Interviewer: What is the target?

Designer: A bacteriohemerythrin from Halanaerobiaceae, possibly just one domain of it. The binder is a nanobody facing a largely acidic helical surface and the neighbouring N-terminal loop. All structures and effects here are computed, and none is measured.

Interviewer: The target sequence is: MFEWKDSYSVGIEEIDKQHKNLLGIGEELVYVMENTTKGLDQYDEIKRLLKELYDYTVYHFTAEEKLMKKYDFIDLPSHQFQHKLFVKKIEEIDLDEFDNDQIDSTFKIMEFLSNWITNHILKIDPQYSKVLREKGVR

The starting nanobody is: EVQLVESGGGLVQTGDSLRLSCAASGSDIGYGFPAWFRQAPGKQRELVARVRFSGYAYYADFAKVRFTISRDTAKQTVYLQMSSLRPEDTAVYYCAVFRNSRFYWGQGTQVTVSS

The two are predicted to dock like this:
Amino acid sequence: MFEWKDSYSVGIEEIDKQHKNLLGIGEELVYVMENTTKGLDQYDEIKRLLKELYDYTVYHFTAEEKLMKKYDFIDLPSHQFQHKLFVKKIEEIDLDEFDNDQIDSTFKIMEFLSNWITNHILKIDPQYSKVLREKGVR
Amino acid sequence: EVQLVESGGGLVQTGDSLRLSCAASGSDIGYGFPAWFRQAPGKQRELVARVRFSGYAYYADFAKVRFTISRDTAKQTVYLQMSSLRPEDTAVYYCAVFRNSRFYWGQGTQVTVSS
């Protein structure tokens, strides 16, 4: 989950960097879930990492939308709507109920987040990045 | 591909301080999480410290008071500041980055603490 592949590049250096950073937070979260001792310390670390993932997601989406607005990307409103739906889904995760003793539900949440991010990068982001690259954005 | 090169190891006396450096190339270490491991003769490789994307650090119990991990993303470098060194800290110290469900390892740098 949350792996970077070179095929994920959208051809815009700052956006690729942000995608790598976003996926990196997700990978660390999965590492902690699988490779640390269960208990209050692990639970606290997972909560902090989920908040970092949320905060970076909002930062990244804001950066993408600003770039799309700067170059008058015609489908910016549709892209913003998808961003808002994902942020709302993350906000619906109750961090106080996030309990690694319920490992299956925790992994299902992580799998959903990983799949959404990967699909968005592969299928949705190229819609704007191809247009912007044609305008000389690198 | 990630390439990691450690430096700063050597022979020191009990009570000395030493700073290890790890230079990364081939990719931005900011999207993996960097760590330091060590391996003493005849022992398994063990985590010393790791640092999160946020800069928050996590330490093994033996390192919590005496060692500090940090990174400089602009320089693609991770550091391990070691203080109050003891003979039991004698080991090969490895820089690592966890990425794509695996660790990428440096070649290691020897730290020897004499009594």

How do they meet?

Designer: Numbering runs sequentially along each chain, without an antibody scheme. In the binder's CDR1, Y31 touches target K20, and F33 lies against target E28 and Y31. Note that both chains have a Y31. In CDR2, R50 forms salt bridges with target E28 and E45. CDR3 reaches target E3, W4, E27 and Y31.

Interviewer: What does the binder mutation F98Y do?

Designer: It is predicted to stabilize the complex. This CDR3 ring rests on target Y31 before and after. Tyrosine adds a hydroxyl that may suit the polar surroundings, though no new contact explains the gain. This becomes the best design so far.

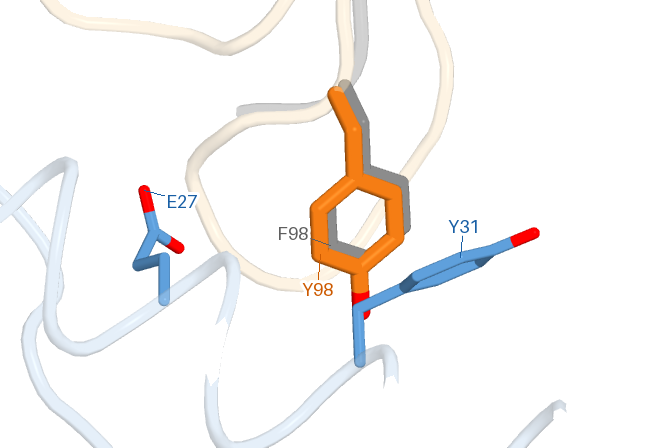
F98Y near target E27 and Y31, with the old side chain gray, the new one orange and target residues blue. The close-ups each come from a single predicted structure, whose polar contacts are dashed; only those that persist from model to model count as bonds in the text.

Interviewer: And Y31H+R50Q+Y56K?

Designer: That candidate is predicted to be strongly deleterious, with no reliable bound arrangement. Binder Y31 lay against target W4 and K20, R50 paired with target E28 and E45, and binder Y56 hydrogen-bonded to target R48. Losing salt bridges or putting lysine near arginine could each hurt, but the effects can't be separated.

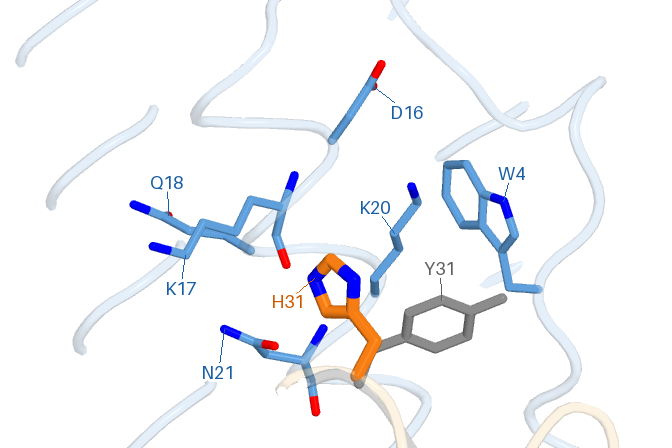
Y31H, overlaid on the earlier design's pose, near target W4, K20 and N21.

Interviewer: What about F33L?

Designer: It is predicted to destabilize the complex severely, and no convincing pose emerges. Binder F33 covered target E28 and Y31. Leucine is also hydrophobic, so the ring's broad, flat shape is probably what matters.

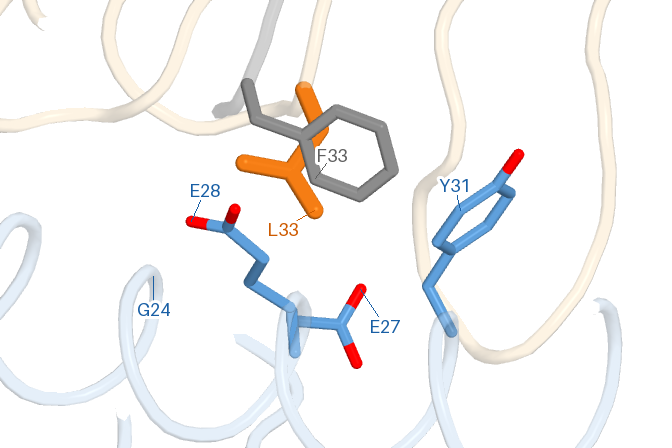
F33L beside target E27, E28 and Y31.

Interviewer: How does N100I fare?

Designer: It is predicted to be highly deleterious, leaving the placement uncertain. The CDR3 asparagine touched target E3 and hydrogen-bonded to the backbone of target W4, while its own backbone bonded to target E27. A branched, nonpolar side chain seems a poor match for this polar spot.

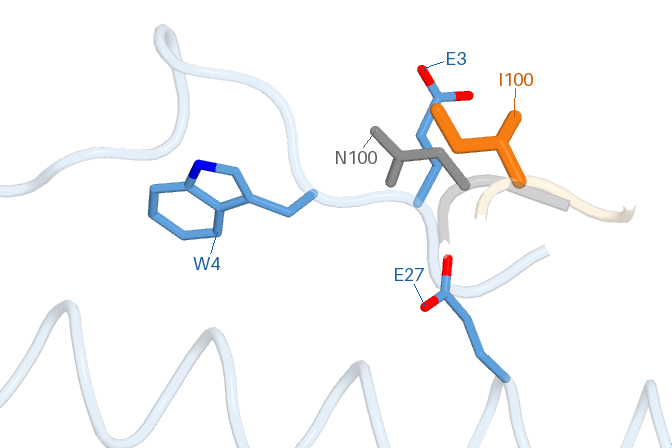
N100I near target E3, W4 and E27.

Interviewer: What happens with P34S+R99Q+N100H?

Designer: Together they are predicted to stabilize the complex greatly, giving a new best design so far. H100 keeps the hydrogen bonds to target W4 and E27. Position 99 only grazes target E27, and position 34 makes no lasting contact with either side chain. Nearby, binder Y31 gains contact with target G24 and a hydrogen bond to E27, while binder R52 loses a salt bridge to target E45. Replacing proline might let CDR1 settle differently, but no single mutation can take the credit.

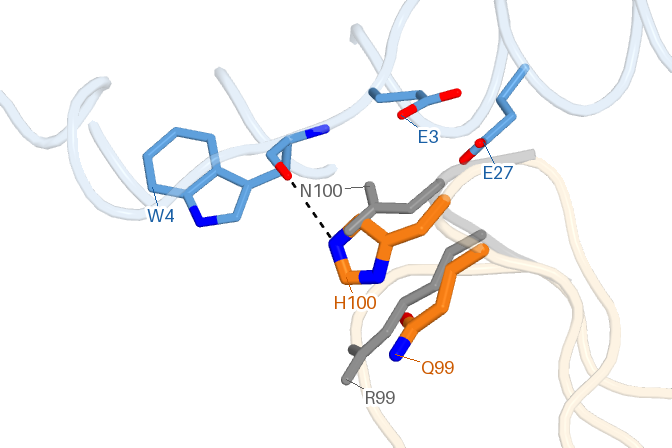
N100H and R99Q with target E3, W4 and E27.

Interviewer: And R52K+F53M+Y98T?

Designer: A large destabilization is predicted, without a dependable pose. Binder R52 bridged to target E28 and E52, F53 only brushed target N21, and Y98 lay on target E27 and Y31. Threonine can't cover what that ring did, which is one possible cause among these changes.

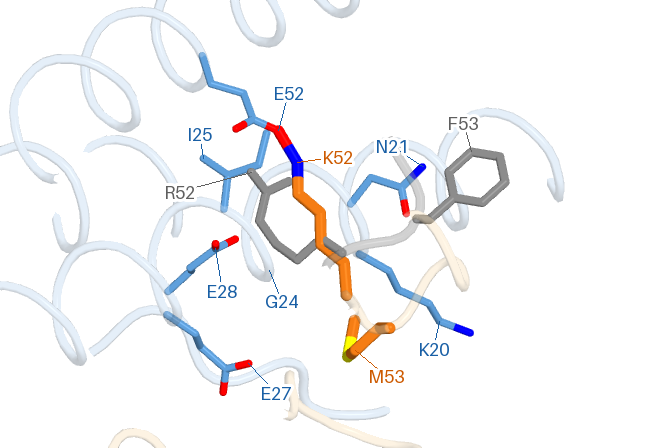
R52K and F53M near target N21, I25, E28 and E52.

Interviewer: What if Q99R restores the arginine?

Designer: That is predicted to be neutral, so Q99 stays. Glutamine skims target E27 and arginine skims target E3, suggesting a peripheral position. Binder Y31 also loses its hydrogen bonds to target W4 and E27, at no apparent cost.

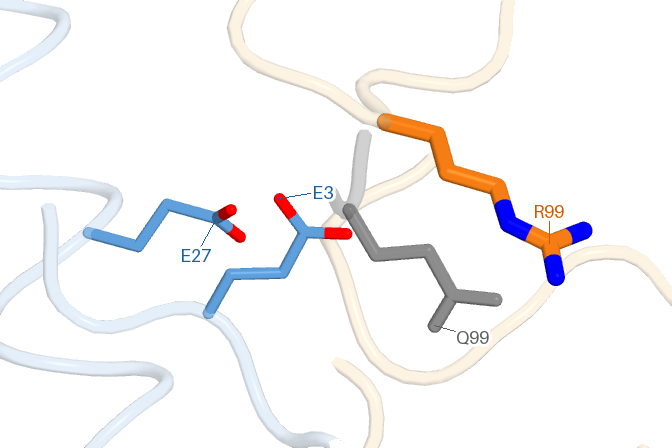
Q99R beside target E3 and E27.

Interviewer: And the reversal H100N?

Designer: Also predicted to be neutral, and H100 is retained. The binder's backbone bond to target E27 persists, while the bond to target W4 drops out. Either polar side chain seems acceptable here, unlike isoleucine.

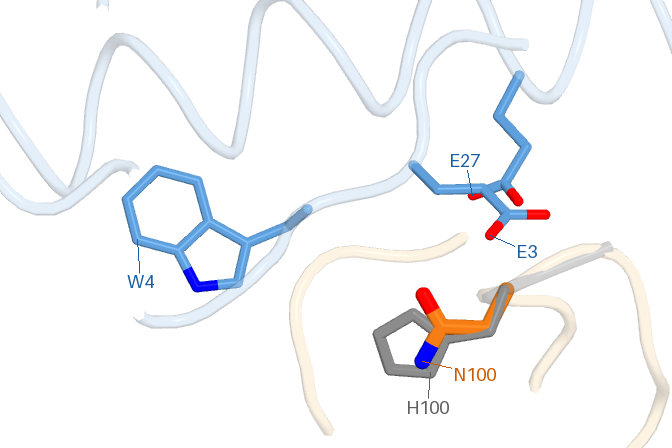
H100N beside target E3, W4 and E27.

Interviewer: What about R52S+Q99R+H100N?

Designer: The predicted effect is neutral, and nothing is carried forward. Serine gives up the salt bridges to target E28 and E52, while binder F53 gains contact with target N21, I25 and Y56, perhaps compensating. Positions 99 and 100 are both back to their starting residues without loss. That points to P34S behind the earlier gain, although it isn't tested alone.

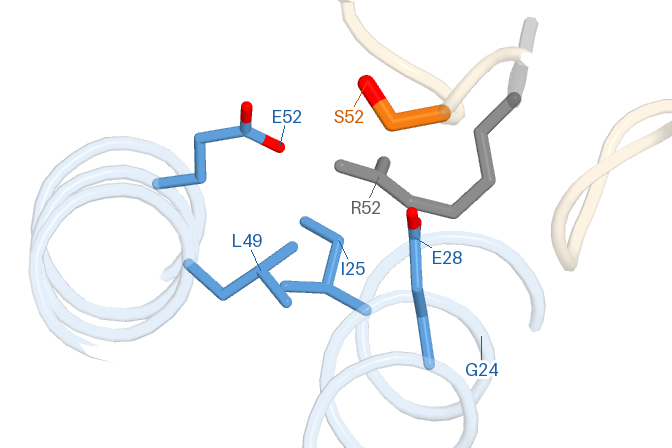
R52S near target I25, E28 and E52.

Interviewer: What does Y31M do in the binder?

Designer: It is predicted to destabilize the complex sharply. Methionine still touches target W4 and K20, but loses the contact with G24 and the hydrogen bonds to W4 and E27. Neutral candidates lose those too, so the missing aromatic ring is a likelier cause. Binder S101 also loses its bond to target E3.

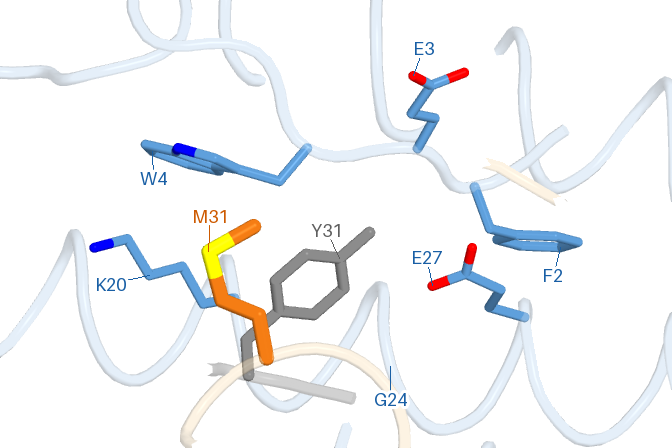
Y31M among target W4, K20, G24 and E27.

Interviewer: And R52N+Y56V+Y58T?

Designer: This CDR2 combination is predicted to be deleterious. N52 hydrogen-bonds to target E52 in place of the salt bridges. V56 hardly reaches target E52, where tyrosine packed, and T58 trades target E45 for L40 and R48. Binder R50 also ends up near the like-charged target R48. Shrinking both tyrosines may let the interface shift, though neither change is isolated.

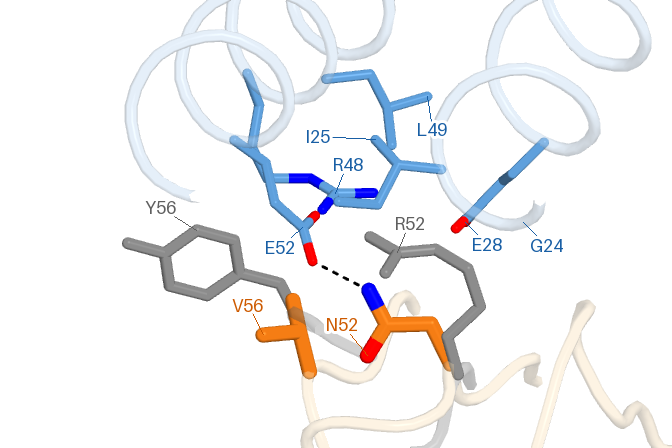
R52N and Y56V near target E28, R48 and E52.

Interviewer: How about R52S alone?

Designer: It is predicted to be neutral, and the best design so far keeps R52. Serine hydrogen-bonds to target E28, and binder F53 again meets target N21, I25 and Y56. The salt bridges at this position appear dispensable, perhaps because exposed charges are already well served by water.

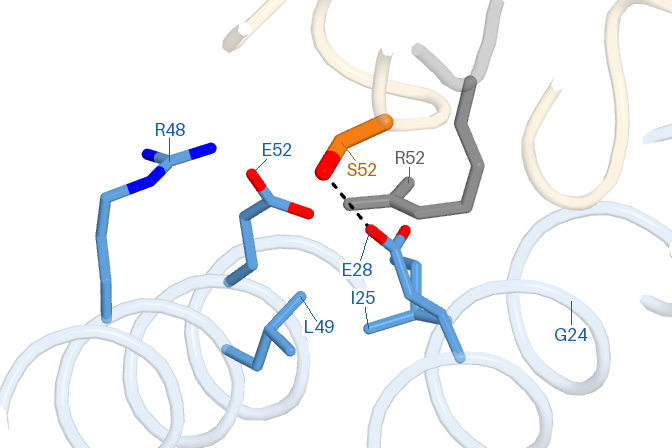
R52S beside target I25, E28 and E52.

Interviewer: What comes of Y31D+R50T+F53R?

Designer: They are predicted to be severely deleterious, and no trustworthy pose remains. The binder loses the ring against target W4 and K20 and the salt bridges to target E28 and E45, while F53 had little contact to lose. Given Y31M, removing the tyrosine might be enough by itself.

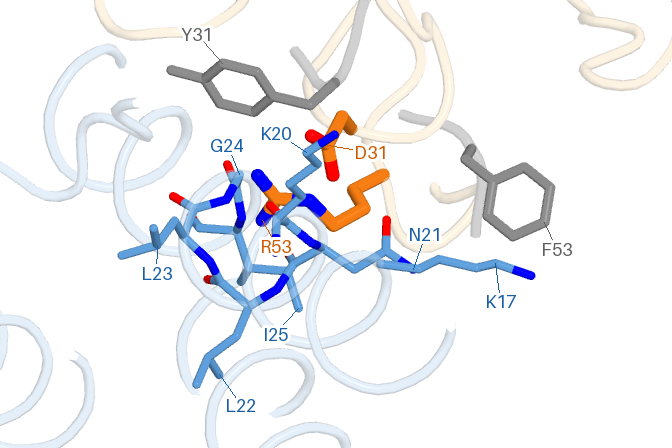
Y31D and F53R, overlaid on the earlier design's pose, near target K20, N21 and G24.

Interviewer: And S54D+H100N+R102K?

Designer: That candidate is predicted to destabilize the complex. Binder S54 lightly touched target E52, and aspartate puts a negative charge beside it. Repulsion is the likely cause, since H100N alone is neutral and position 102 has no persistent target contact.

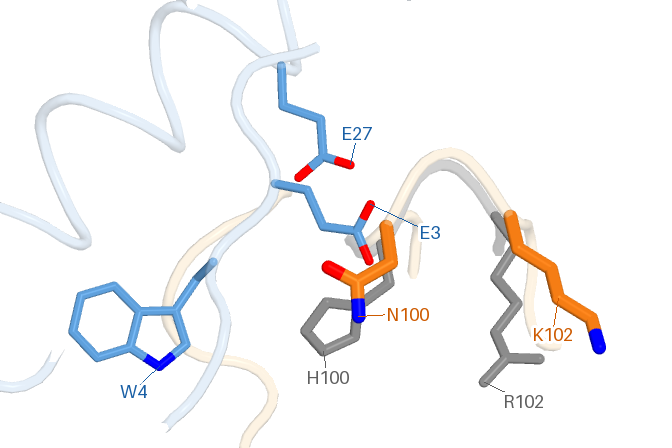
H100N and R102K with target E3, W4 and E27.

Interviewer: What about R52S+S54T+H100N?

Designer: It is predicted to be neutral and isn't kept. S52 loses the salt bridges, N100 preserves the bonds to target W4 and E27, and T54 hydrogen-bonds to target E52. An uncharged hydroxyl seems to suit that glutamate better than aspartate does.

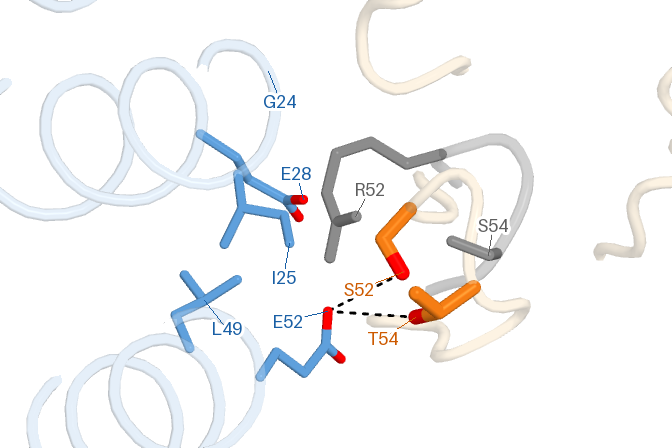
R52S and S54T near target E28, L49 and E52.

Interviewer: How does Y98L fare?

Designer: A strongly deleterious effect is predicted. Leucine still touches target E27 but loses target Y31, and binder S101 loses its bond to target E3. Phenylalanine and tyrosine both reach target Y31, so an aromatic ring appears important here.

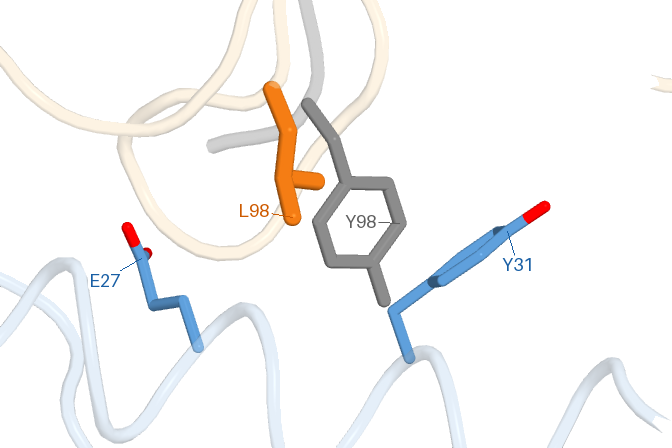
Y98L beside target E27 and Y31.

Interviewer: And R52K+Y98V+Q99Y?

Designer: These are predicted to destabilize the complex heavily, with no settled pose. Lysine keeps the charge facing target E28 and E52, and position 99 had little contact. Valine removes the ring against target Y31, which fits the leucine result, although the other mutations may contribute.

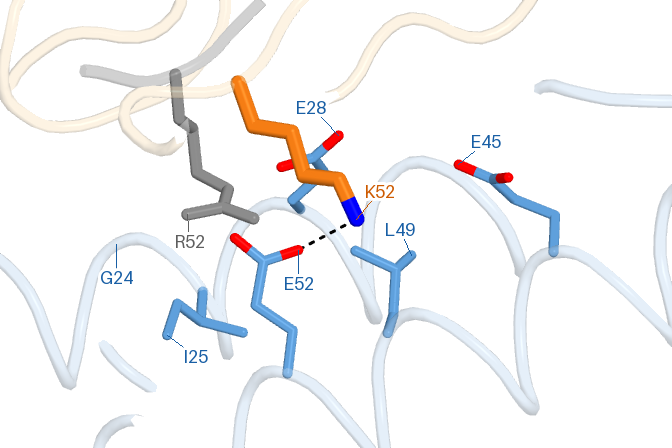
R52K near target I25, E28 and E52.

Interviewer: What about R52S+Y98F+H100N?

Designer: The combination is predicted to be neutral, so the best design so far stands. S52 hydrogen-bonds to target E28, N100 keeps its bonds, and F98 rests on target Y31 while losing E27. Despite the earlier gain from F98Y, the hydroxyl seems optional in this setting.

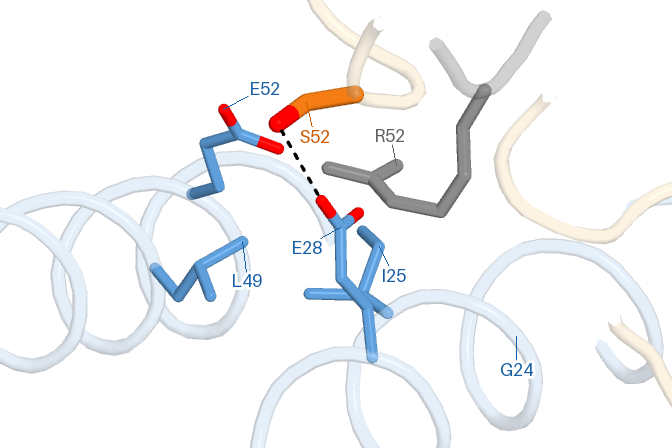
R52S with target I25, E28 and E52.

Interviewer: Which design is best overall?

Designer: The one carrying P34S+F98Y+R99Q+N100H. It is predicted to be far more stable in complex than the start, with moderate confidence in the interface.

Its sequence is: EVQLVESGGGLVQTGDSLRLSCAASGSDIGYGFSAWFRQAPGKQRELVARVRFSGYAYYADFAKVRFTISRDTAKQTVYLQMSSLRPEDTAVYYCAVYQHSRFYWGQGTQVTVSS

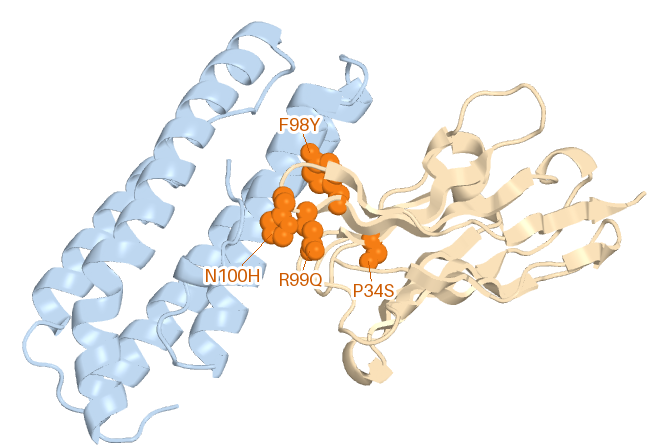
The final complex, with the target pale blue, the binder pale orange and side chains that differ from the start as orange spheres.

Interviewer: What does this target want from a binder?

Designer: The predictions favor aromatic rings at binder positions 31, 33 and 98: tyrosine against target W4 and K20, phenylalanine against target E28 and Y31, and tyrosine or phenylalanine against target Y31. They favor a polar histidine or asparagine at binder position 100, facing target W4 and E27, with S101 bonding to target E3 and E27.

Binder R50, paired with target E28 and E45, looks worth keeping, as do binder Y56 and Y58, though these change only in combinations. Serine at 34 is favored by inference. Position 52 accepts arginine or serine, and 99 accepts glutamine or arginine.

The predictions argue against aliphatic replacements for the three key rings, isoleucine at 100 and, probably, a negative charge at 54 beside target E52.